User: My target is a PadR family transcriptional regulator from the Terrabacteria group: MADARLLLLVSLSDGPKHGYAIQADIESFSATRLGPGTLYGALSSLERDGLIQALPVDQRRRPYQITRIGREQLRQQLDELERIRQRVTSAVT

My starting design is an 89-residue minibinder: MSKEEVKKILFKAVEEVVKKHGKEGDFEKMKEGLFEAAIEIQEENGVSEKDIFDVGFAVMDVVREAPKGMSPEEFVKKAKEAIEKALKQ

Where do they meet?

Reply: Binder helices 2 and 3 cover a largely uncharged target patch including Y20, P36, G37, Y40, L43 and S44, with salt bridges to target R33, E47 and R62. All structures and outcomes here are computed predictions, not measurements. Each candidate is compared with its parent, the best design so far.

User: Does F53Y+D61E impair binding?

Reply: Yes, predicted binding is impaired. In the parent, F53 rests against target Y20, Q23, P36 and L39, while D61 pairs with target R62. The candidate cannot be placed reliably, so contacts cannot show which mutation hurts.

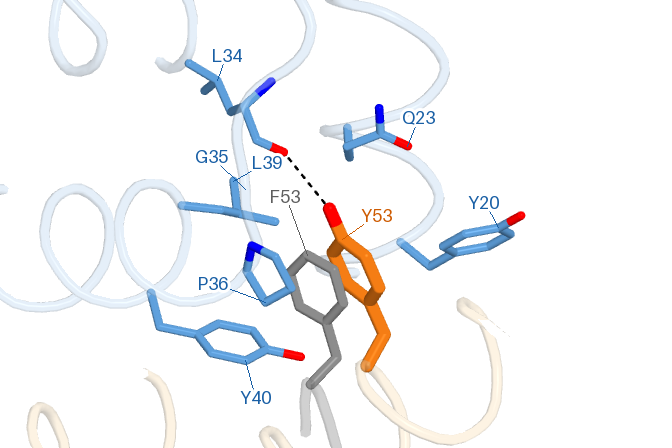
F53Y beside target Y20, Q23, P36 and L39, with the old side chain gray, the new one orange and target residues blue. Dashes in these pictures mark polar contacts in a single prediction; the description keeps to bonds found in a majority of the models.

User: Is M60K better, worse or a tie?

Reply: Worse, as modelled, with no dependable pose. M60 lies against target L43, S44 and Y64, a mostly nonpolar spot that probably accommodates a charge poorly.

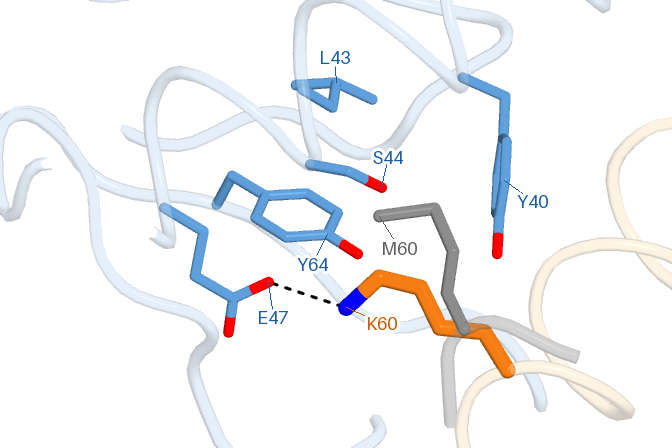
M60K with target L43, S44 and Y64.

User: What does Q42E+F57Q do to the strength of the complex?

Reply: It is predicted to strengthen it greatly, and becomes the parent. E42 keeps the contact with target P36, adds G35 and hydrogen-bonds to the G37 backbone. Where F57 touched target G19 and Y20, Q57 meets target Y40, R61 and R62 and hydrogen-bonds to the backbone of R60 and R62. Satisfying exposed backbone groups plausibly outweighs the hydrogen bonds lost by binder D54 and R64, though neither mutation can be credited alone.

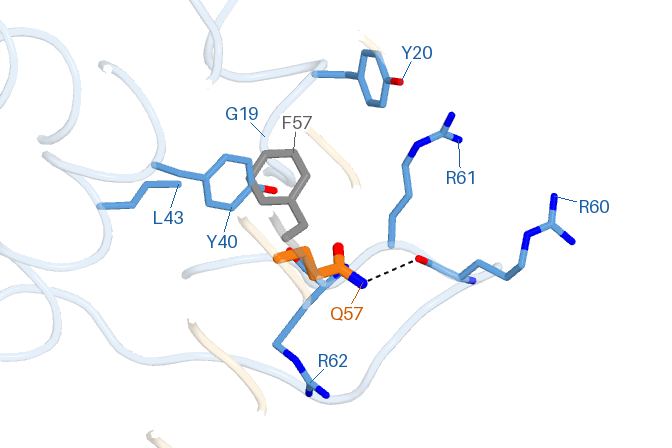
F57Q with target Y20, Y40, R60, R61 and R62.

User: Does I39F+E49K+F53Y reduce binding?

Reply: Yes, predicted binding falls sharply. Binder position 39 shifts from target G37 and T38 to G35, and Y53 gains a hydrogen bond to the target's L34 backbone. K49 replaces a salt bridge to target R33 with two neighbouring positive charges, a likely but unisolated cost.

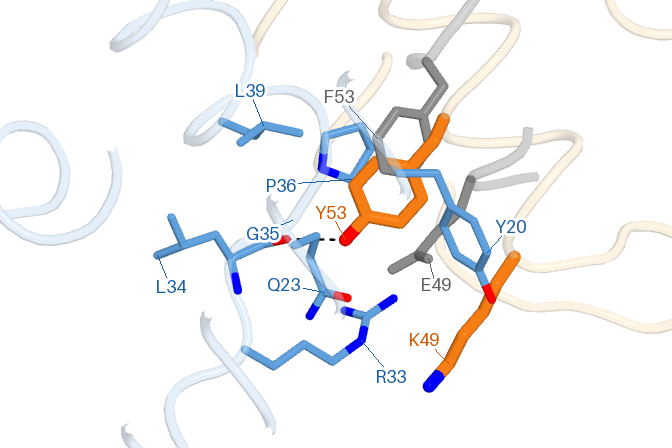
F53Y and E49K with target Y20, R33, L34 and P36.

User: Does F35Y+E65G impair binding?

Reply: Yes, severely, in the prediction. Y35 keeps the ring's contacts with target Y40 and G41 but loses S44. G65 gives up the salt bridge to target R62, and glycine may also loosen helix 3.

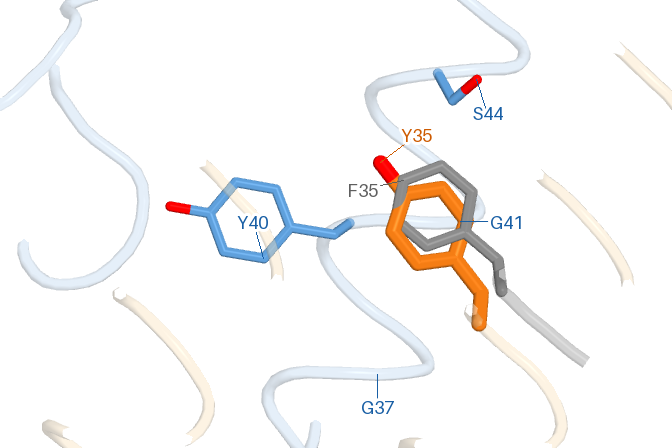
F35Y with target Y40, G41 and S44.

User: How would you tag F53M: better, worse or tie?

Reply: Better, by prediction, so it is carried forward. M53 retains the phenylalanine's contacts with target G19, Y20, Q23, P36 and Y40, and also reaches L39. A flexible hydrophobic chain seems to fit this pocket more closely than a rigid ring.

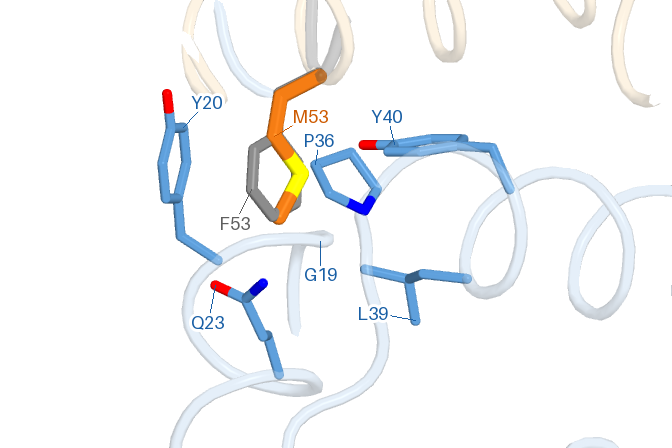
F53M with target Y20, Q23, P36, L39 and Y40.

User: What does E42L do to the complex?

Reply: It is expected to weaken it. E42 touches target G35 and P36 and bonds to the G37 backbone, whereas leucine makes no lasting contact, probably because its side chain cannot hydrogen-bond. Binder E43 picks up that backbone bond, but binder K31 loses target S44.

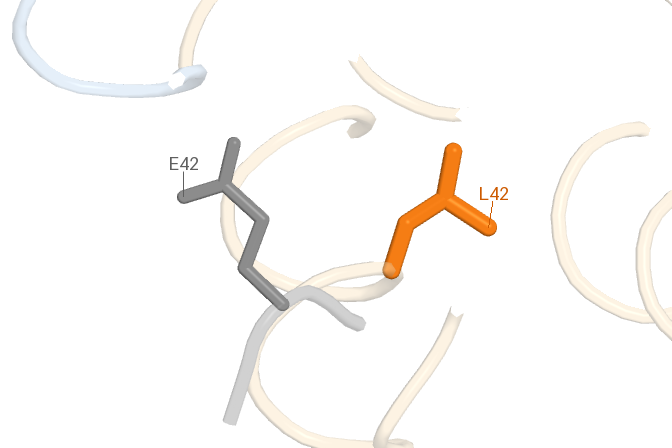
E42L, with the old binder laid onto the new pose and no target residue near enough to draw.

User: Does Q57V+E65D reduce binding?

Reply: Yes, predicted binding drops steeply, and the pose is uncertain. Valine cannot reproduce Q57's side-chain bonds to the target's R60 and R62 backbone, and aspartate may be too short to keep E65's salt bridge to target R62. Either could be responsible.

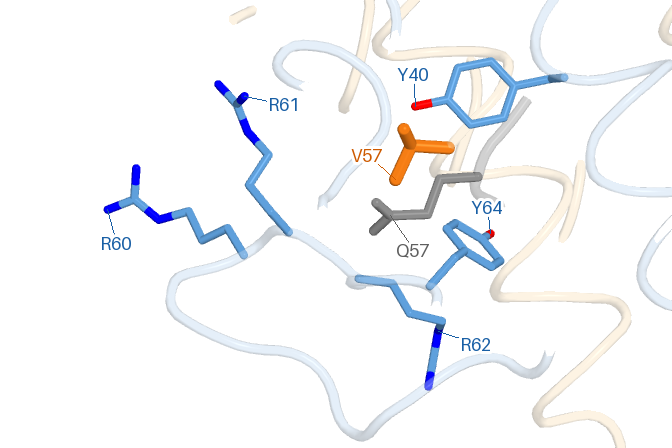
Q57V with target Y40, R60, R61 and R62.

User: Is binding impaired by F35Q+G56Y+R64Q?

Reply: Yes, heavily, as computed, with no trustworthy placement. The binder gives up a ring against target Y40, G41 and S44 and the charge that pairs with target E47. It also puts a bulky tyrosine where glycine grazed target Y40. These effects cannot be separated.

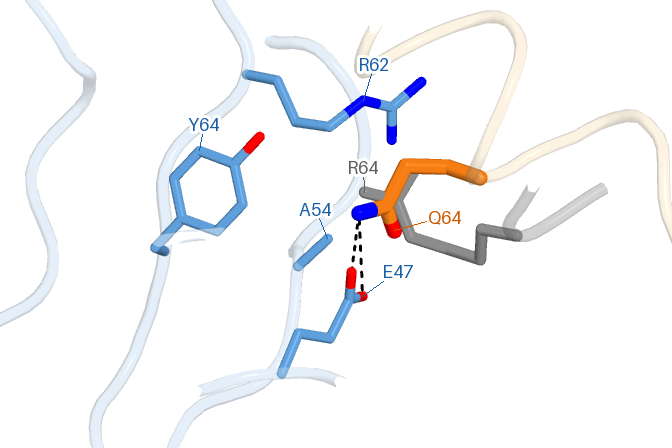
R64Q with target E47, A54 and R62.

User: Better, worse or tie for F35W+E49L+R64I?

Reply: Worse, in the model. W35 keeps the ring's contacts and adds a hydrogen bond to target S44, while binder K31 loses its own. L49 only brushes target P36, and I64 rests on target E47. Losing the salt bridges to target R33 and E47 may be the main cost.

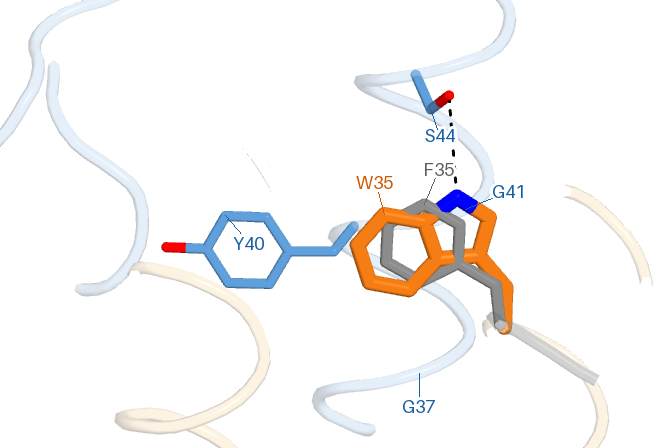
F35W with target Y40, G41 and S44.

User: How does F27Y+I39K+K50F affect the strength of the complex?

Reply: It is predicted to weaken it greatly. Binder position 27 stays off the target, and F50 engages target Y20 more than lysine did. K39, however, only skims target G37 and T38, where isoleucine sat snugly. That surface may prefer a nonpolar partner, though the mutation is not tested alone.

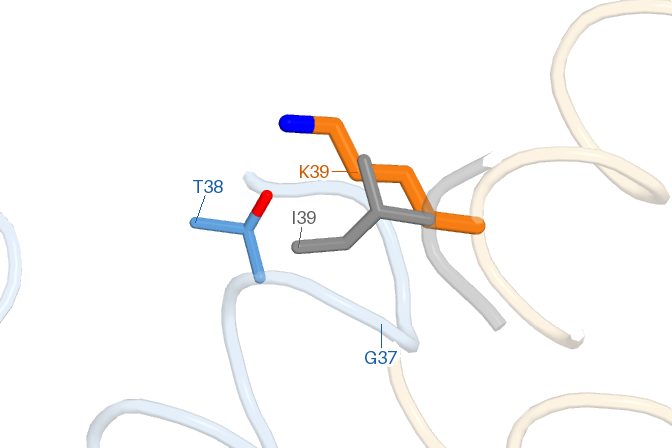
I39K with target G37 and T38.

User: Does K50D reduce binding?

Reply: No, predicted binding holds about level, and the parent stays. K50 hardly reaches target Y20, while D50 hydrogen-bonds to it. The new bond may do little more than replace bonds to water.

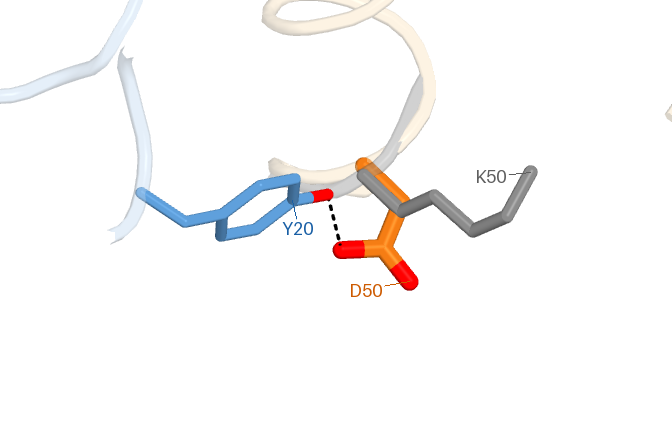
K50D with target Y20.

User: Does F35N+K50A+I52V impair binding?

Reply: Yes, modelled binding suffers. A50 remains marginal at target Y20, and V52 still touches target P36. N35 hydrogen-bonds to target S44 but loses the ring's packing on Y40 and G41, probably a poor trade.

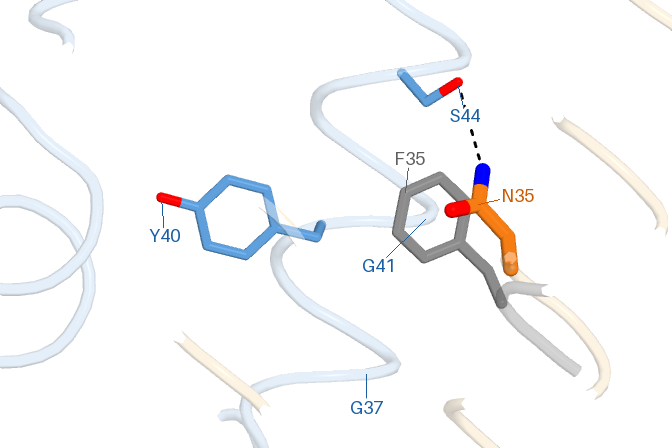
F35N with target Y40, G41 and S44.

User: Which tag fits I41A+K50E: better, worse or tie?

Reply: Worse, by prediction. Binder position 41 has no stable target contact either way, and E50, like lysine, just grazes target Y20. Binder E42 loses its bond to the target's G37 backbone, so the effect may be indirect, perhaps through weaker support of helix 2.

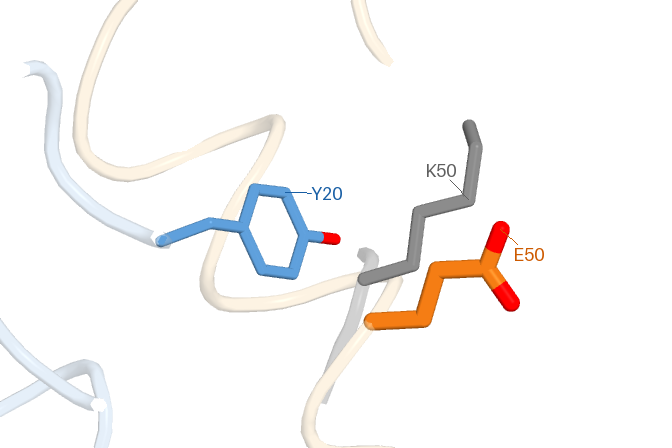
K50E with target Y20.

User: What does M53K do to the complex?

Reply: It weakens it greatly in the prediction, leaving no reliable pose. M53 fills the pocket around target Y20, P36, L39 and Y40. Lysine is similarly flexible, but burying its charge there is probably costly.

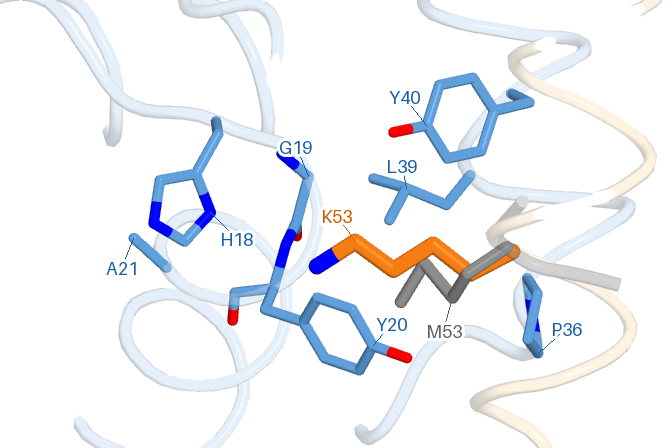
M53K laid onto the earlier design's pose, with target Y20, P36, L39 and Y40.

User: Does F35Y alone reduce binding?

Reply: No, computed binding is about the same, and the parent is kept. Both rings cover target Y40, G41 and S44. This points to E65G as the likelier cause of the F35Y+E65G loss, although that candidate has a different parent.

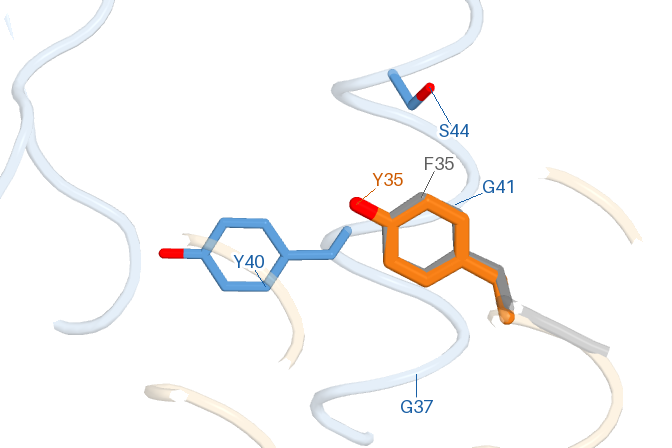
F35Y with target G37, Y40, G41 and S44.

User: Does K50D+G56H+P67K impair binding?

Reply: No, it improves predicted binding and becomes the parent. D50 turns a glancing contact with target Y20 into packing and hydrogen bonds. H56 lies against target P36 and Y40, where glycine scarcely reached Y40, and binder position 67 stays off the target. Some contacts go, including binder E32's salt bridge to target R48. Since K50D alone ties, histidine filling a gap is an appealing explanation, but P67K or a combined effect cannot be excluded.

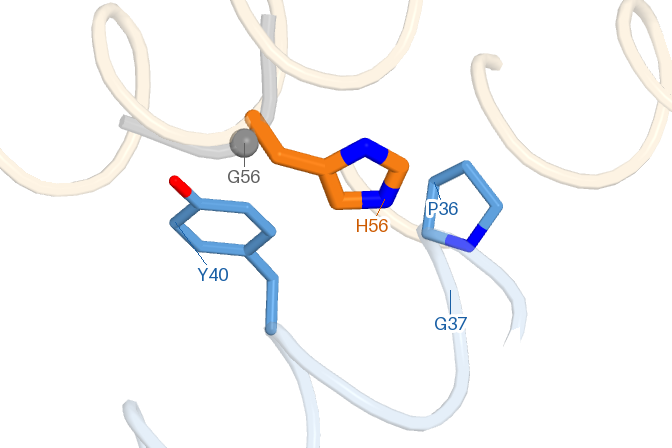
G56H with target P36, G37 and Y40.

User: Is E28W+M60F better, worse or a tie?

Reply: Far worse, as predicted. W28 touches target R48 as glutamate did, and F60 keeps methionine's partners while adding target E47. Binder Q57, though, no longer packs against target R61 and R62. The ring may crowd that neighbour, but the contacts do not clearly explain so large a loss.

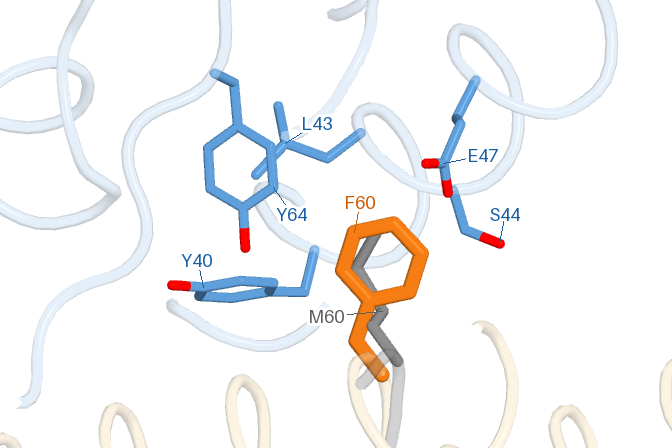
M60F with target Y40, L43, S44, E47 and Y64.

User: Which design is best overall?

Reply: The one carrying Q42E+K50D+F53M+G56H+F57Q+P67K, with a confidently modelled interface and far better predicted binding than the start: MSKEEVKKILFKAVEEVVKKHGKEGDFEKMKEGLFEAAIEIEEENGVSEDDIMDVHQAVMDVVREAKKGMSPEEFVKKAKEAIEKALKQ

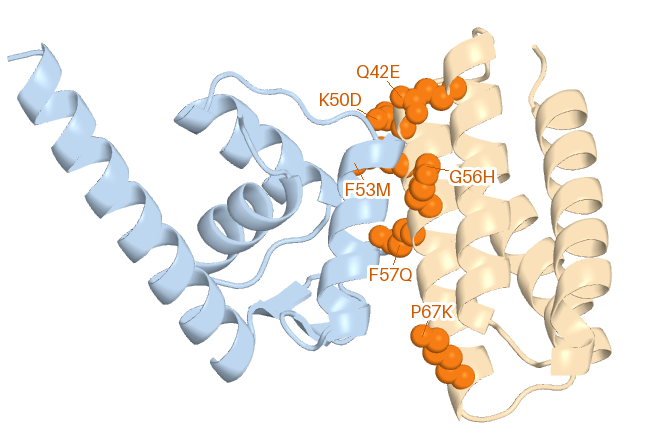
The whole final complex, target pale blue and binder pale orange, with side chains that differ from the start as orange spheres.

User: What does this target want from a binder?

Reply: The predictions favor close, mostly nonpolar packing along the target helix from P36 to S44. On the binder, that means flexible methionines at 53 and 60, phenylalanine or tyrosine at 35, isoleucines at 39 and 52, and possibly histidine at 56.

Around that core they favor matched polar groups. Binder Q57 bonds to the target's R60 and R62 backbone, and D50 to target Y20, though D50 brings no clear gain alone. Binder E42, beside target P36, does better than leucine. Binder E49, D61 and R64 pair with target R33, R62 and E47 respectively, and E65 seems worth keeping.

They disfavor lysine at binder positions 53 and 60. Less certainly, since these mutations come in combinations, they also disfavor tyrosine at 53, phenylalanine at 60, losing the ring at 35 or the amide at 57, and removing or reversing the charges at 49, 64 and 65.